# Reading a minibinder's interface with peptide deformylase

The target is bacterial peptide deformylase: MAIQPIVQFPVPSLKSRAKPVSEFNDELRRLALDMIETMHAAPGVGLAAPQIGVPLRVVVIAGRVTLDEEQRAALAQEHGEAGEAAPSPPSPPSEEELAPSLVLINPEIVEAEGQQVDEEGCLSVREYATNVKRFARIRVKAQDLSGQPLDFVAEDFFARVIQHELDHLDGTLFIDRISPLKRTLYRKKLKKIMQAEEKP

The starting minibinder is: MTDEELFREKVGYVDWLAELLLRRARHQGNEKRLAAAKKRHARTLRQLYEARNDQAEMRRIAKAYQKVQAKYLAPFMQ

A model of the two together, with the target as the first chain:
Amino acid sequence: MAIQPIVQFPVPSLKSRAKPVSEFNDELRRLALDMIETMHAAPGVGLAAPQIGVPLRVVVIAGRVTLDEEQRAALAQEHGEAGEAAPSPPSPPSEEELAPSLVLINPEIVEAEGQQVDEEGCLSVREYATNVKRFARIRVKAQDLSGQPLDFVAEDFFARVIQHELDHLDGTLFIDRISPLKRTLYRKKLKKIMQAEEKP
Amino acid sequence: MTDEELFREKVGYVDWLAELLLRRARHQGNEKRLAAAKKRHARTLRQLYEARNDQAEMRRIAKAYQKVQAKYLAPFMQ
């Protein structure tokens, strides 16, 4: 288990297509754990295996956490003065619901609809964030770490994160989805950043 | 989808976004942003509860909260 270095654009491996996972073994589980730790240390919302130099179709997304005692108490105070029974605060998820992150193996978007435009950045794309158009709602098929099928719908920011990470598996960065003018300007900015890093 | 099902879905979504923001604020060591994030989270949950019989309003509240979070989460999307 170890935090892995994040591969930085323009390293060519980021532009390559990742290969499917064919074996659901302990090495895959170790990769997923390393990815989850790397994502949390960043901190990140998601991470794709090519971003740590592993050309496999594996994605992790930060999982849900339970409300802590402080947050739960605050919620109860805000709702408790109504004079009629308010719904209880959400119960903490069971330990099974507390999985530290969602792991998607060999994920595919099988349905997509709508559109949204919002800012994206990426640890692999230094010093840049800009608006990117994505589908608003997607249906995803994948496998879990045991090779069992996953099939779910994602919307809004969750859908955006999934689309962003799946692009990495196809060698696509969010800067590949913006105007050629914006991309040219960023490449010039990046060249200056890289020159500055090399001088000392 | 029933009002109750949508309410639970939107609460879960807001909780997820809040946790991501809290992680970022803790990483930055920014106590003011951490406190503001907790306040915004609690306020949004109250708004969702008050709107629990109005699906359009619940969707609007969750979307507005998401727009604020996307501003702070974009660099960490990865």

Every structure and binding effect described here comes from computation, not measurement.

## The binder's tail

Does F to Y at position 76 outperform the starting design, our first template? No, predicted binding is on par. Either ring rests on target P43 while the backbone hydrogen-bonds to target V45, so the added hydroxyl seems to contribute little. The template stays until a candidate beats it.

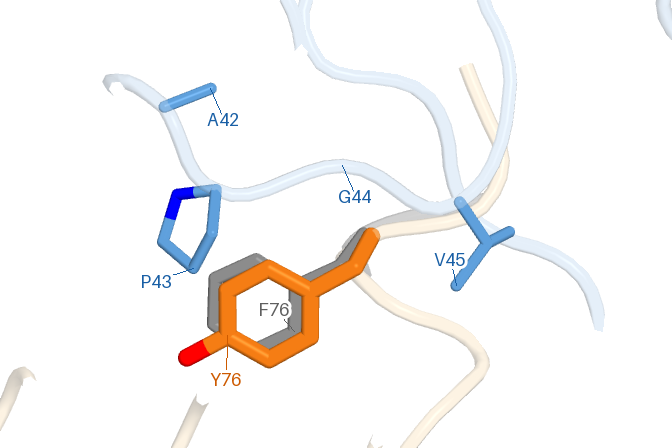
F to Y at position 76, with the old side chain gray, the new one orange and target A42 through V45 blue. The close-ups each come from a single predicted structure, whose polar contacts are dashed; a bond that most other predictions lack is treated as absent in the text.

Does binding survive M to N at position 77 intact? No, it is predicted to weaken sharply. Methionine lies against target E120, F157, R160, V161 and H164, whereas the candidate cannot be placed reliably. Short, polar asparagine probably cannot fill that pocket.

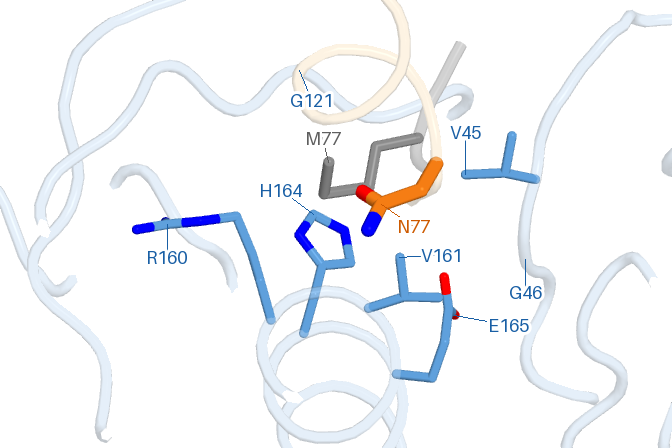
M to N at position 77, near target R160, V161 and H164.

## Along the first and second helices

What does V to L at position 11 do to binding? Predicted binding is essentially unaltered. Valine grazes target P90 and leucine grazes target R72, suggesting that this first-helix position is peripheral.

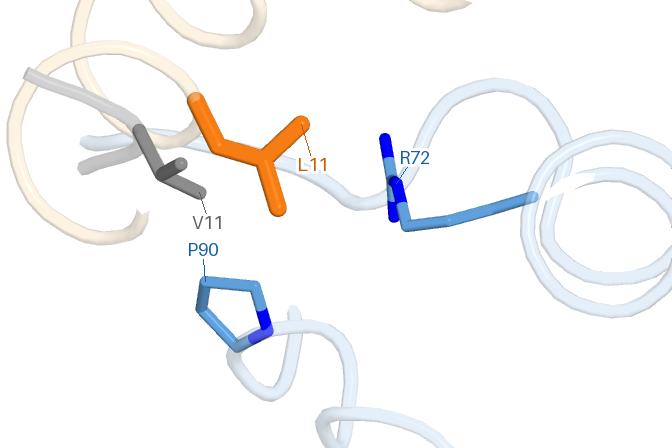
V to L at position 11, near target R72 and P90.

Does K to S at position 38 gain or lose affinity? Neither, by prediction. On the second helix, lysine has no lasting partner, while serine meets target P89. Binder D15 also gains a salt bridge to target R72, but the added contacts bring no clear benefit.

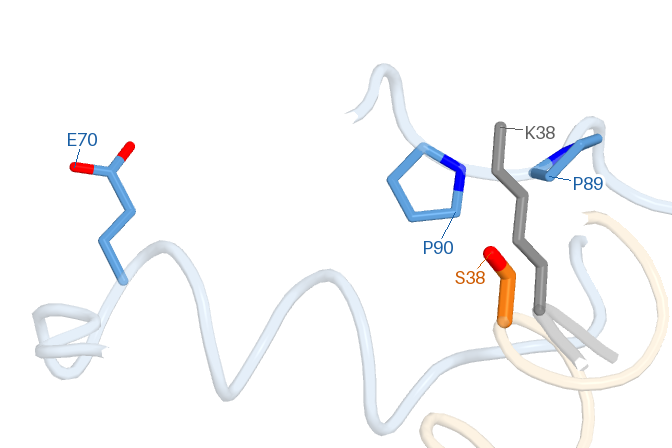
K to S at position 38, near target E70, P89 and P90.

Is E to V at position 19 likely to raise or lower affinity? It is expected to hold. This first-helix position trades contact with target V65 for target L98, apparently an even exchange.

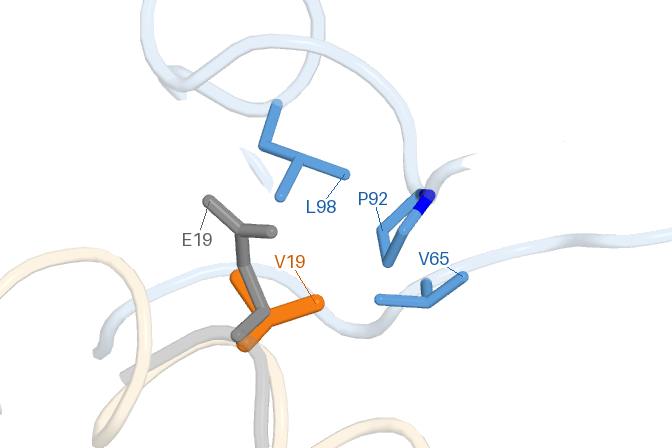
E to V at position 19, near target V65, P92 and L98.

Does W to Q at position 16 improve or worsen binding? It greatly worsens predicted binding. Tryptophan reaches from the first helix to target F157 and F158 and hydrogen-bonds to the backbone of target A62. With glutamine, no dependable bound arrangement emerges. Glutamine can also donate a hydrogen bond, so the broad ring is probably the greater loss.

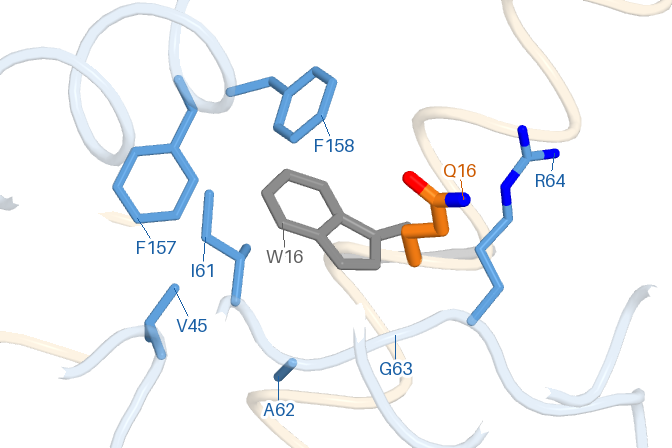
W to Q at position 16, laid onto the template's pose near target A62, F157 and F158.

Does Y to R at position 49 beat the template? No, it falls far behind in predicted binding. Tyrosine on the second helix leans against target H79 and P87, while the candidate has no trustworthy placement. A long, positively charged side chain may be unwelcome here.

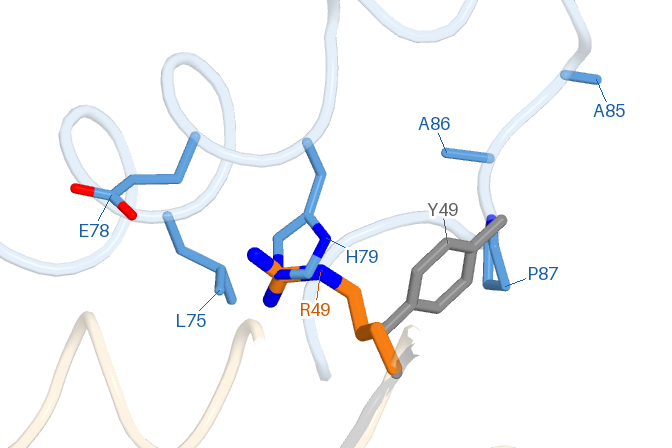
Y to R at position 49, laid onto the template's pose near target H79 and P87.

Does binding withstand Y to W at position 49? Yes, it is predicted to stay intact. Tryptophan keeps target H79 and lets go of target P87, suggesting that the proline contact is dispensable.

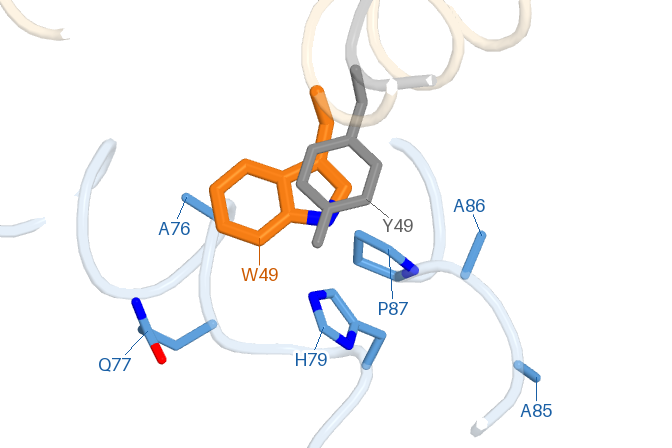
Y to W at position 49, near target H79 and P87.

## The C-terminus and the third helix

What follows from Q to G at position 78? Predicted binding is greatly enhanced, and this candidate becomes the template. Glutamine sits against target G46, L47 and L123, its backbone hydrogen-bonded to target Q51 and H168. Glycine keeps those backbone bonds and adds others to target G46, H164 and E165, while binder M77 switches its backbone bond from target G46 to L123. Shedding the side chain plausibly lets the terminus settle closer to these polar groups.

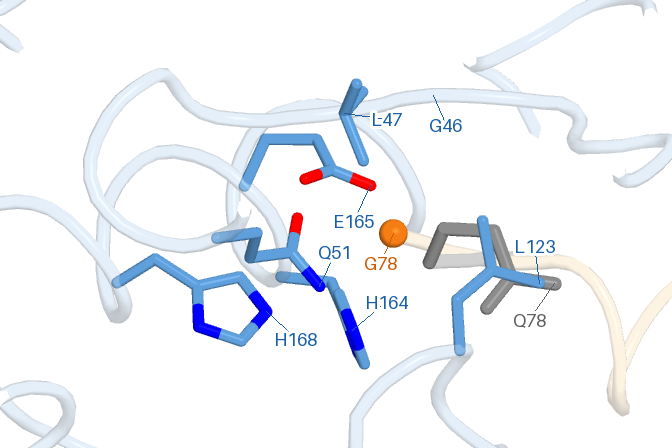
Q to G at position 78, near target G46, Q51, H164, E165 and H168.

Does Q to D at position 66 gain or lose affinity? It gains predicted affinity, and the swap joins G78 in the template. Glutamine on the third helix touches target F157; aspartate hydrogen-bonds to that residue's backbone and contacts target D156. Binder G78 also gains a backbone bond to target L123. The new bonds may outweigh repulsion between the neighbouring aspartates.

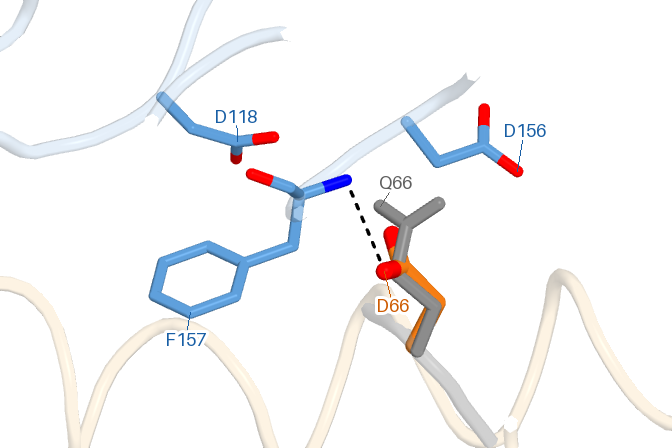
Q to D at position 66, near target D118, D156 and F157.

## The tail and the second helix

On this template, is F to Y at position 76 likely to move affinity? Probably not; computed binding holds. Tyrosine keeps the contact with target G44 and the backbone bond to target V45, and adds target P43, while binder M77 loses target V161. The rings again look interchangeable.

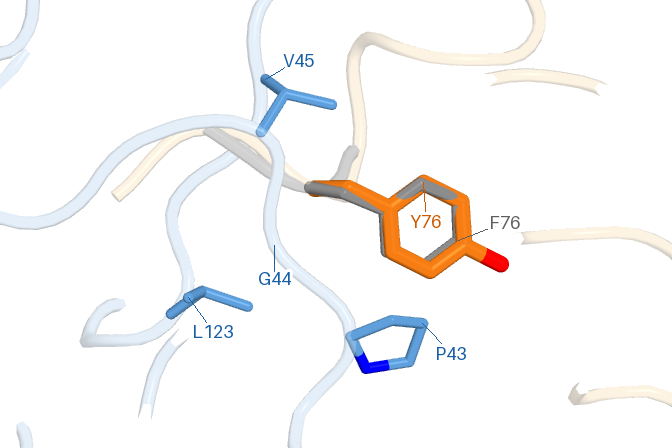
F to Y at position 76, near target P43, G44 and V45.

Does R to D at position 46 help or hurt? It looks neutral in the prediction. Arginine only brushes target E78 and H79, and aspartate only H79, probably too loosely for the charge reversal to matter.

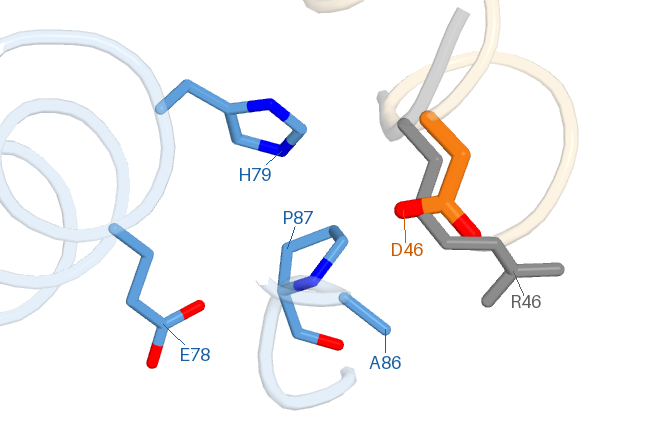
R to D at position 46, near target E78 and H79.

Can we say that Y to L at position 49 outperforms the template? No, modelled binding is about level. Tyrosine contacts target L75, A76 and H79 and hydrogen-bonds to target E81, while leucine makes no persistent contact. Since those interactions can go, arginine's earlier penalty more likely reflects what it introduces, perhaps its charge.

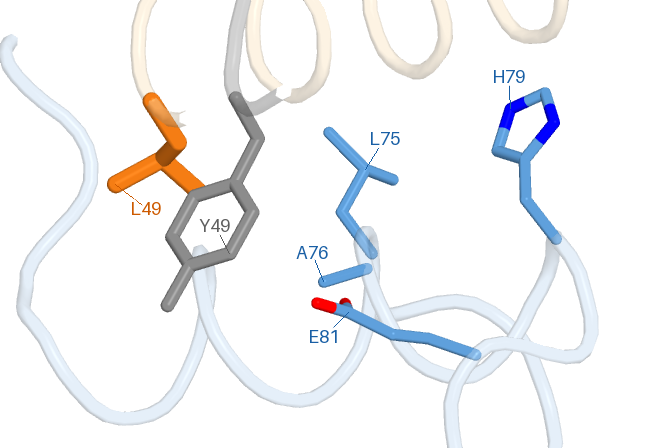
Y to L at position 49, near target L75, A76, H79 and E81.

Does binding come through F to N at position 76 intact? No, it is predicted to weaken severely. Asparagine keeps the backbone bond to target V45 and bonds to the backbone of target P43, but packing against target G44 disappears and the binder shifts. An aromatic ring may help hold the tail in place.

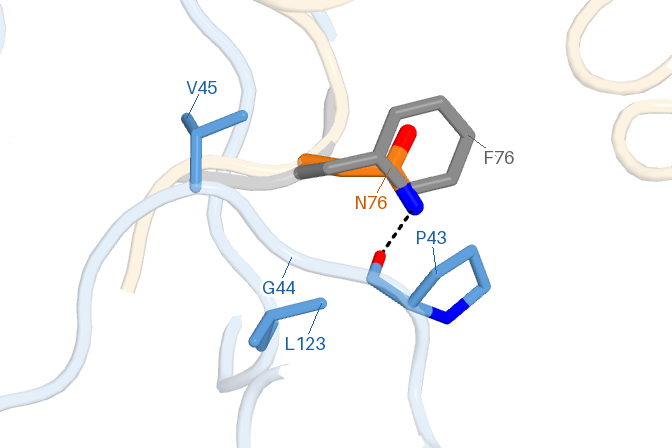
F to N at position 76, near target P43, G44 and V45.

## The first helix and the tail

What is the consequence of R to F at position 24? Predicted binding is enhanced, and the swap enters the template. Arginine hardly reaches target P43, whereas phenylalanine lies along target P43, G44 and V45. This uncharged loop probably suits a flat, nonpolar ring better than a charged group.

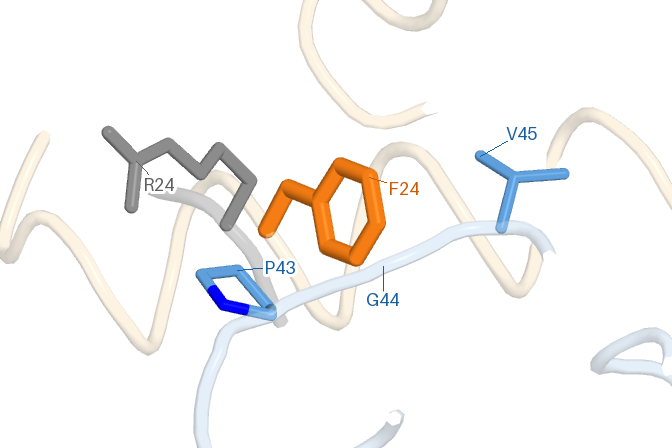
R to F at position 24, near target P43, G44 and V45.

Is affinity won or lost with E to L at position 19? Neither; computed affinity is about the same. Glutamate touches target R64 and leucine finds no regular partner. As with valine, little seems to depend on this side chain.

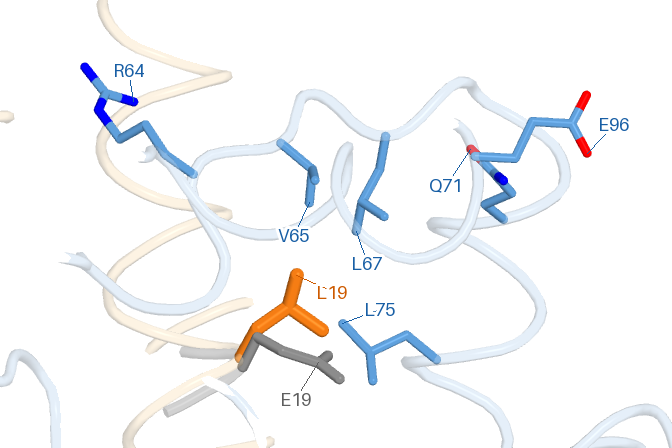
E to L at position 19, near target R64, V65 and L67.

Should we expect M to N at position 77 to gain or lose affinity on the present template? It is expected to lose affinity. Asparagine retains target H164 and the backbone bond to target L123, but gives up methionine's packing against target E120, F157 and R160. Backbone bonding apparently cannot replace a filled pocket.

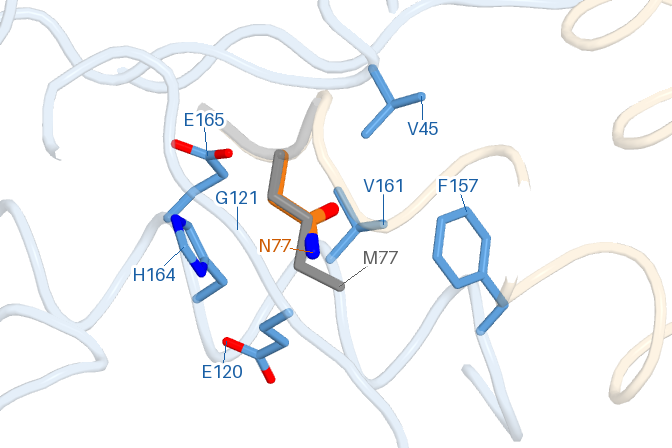
M to N at position 77, near target E120, F157 and H164.

Can you tell whether R to A at position 23 improves or worsens binding? It worsens predicted binding. Arginine hydrogen-bonds to target H40, while alanine holds no lasting contact. The binder shifts, separating its W16 from target G63 and its L20 from target V45, so arginine may steady the first helix.

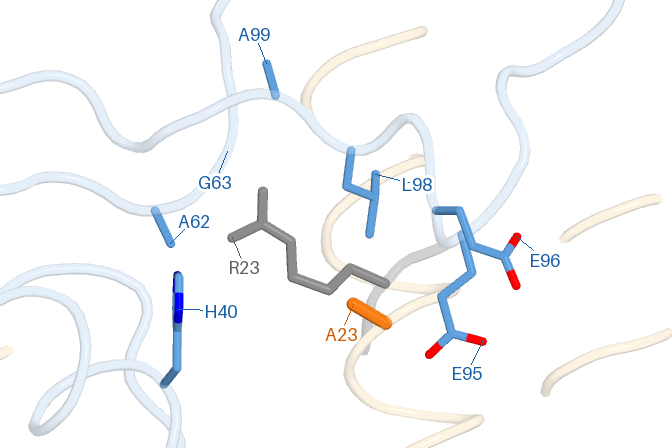
R to A at position 23, near target H40, A62 and G63.

## The whole interface

The best design combines Q to G at position 78, Q to D at position 66 and R to F at position 24, and is predicted to bind far better than the start.

Its sequence is: MTDEELFREKVGYVDWLAELLLRFARHQGNEKRLAAAKKRHARTLRQLYEARNDQAEMRRIAKAYDKVQAKYLAPFMG

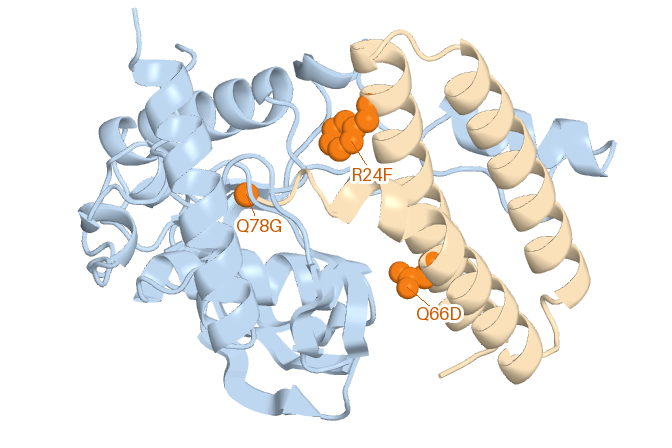
The final complex, with the target pale blue, the binder pale orange and side chains that differ from the start as orange spheres.

So what does this target want? In the binder's tail, the predictions favor an aromatic ring at 76, a long nonpolar methionine at 77, and glycine at 78, whose backbone reaches target Q51, H164, E165 and H168. On the helices, they favor tryptophan at 16 against target F157 and F158, arginine at 23 for target H40, phenylalanine at 24 along target P43 through V45, and aspartate at 66 for the backbone of target F157.

Binder positions 11, 19, 38 and 46 tolerate the swaps tried, and 49 accepts tyrosine, tryptophan or leucine. The predictions argue against asparagine at 76 or 77, glutamine at 16 or 78, alanine at 23 and arginine at 49.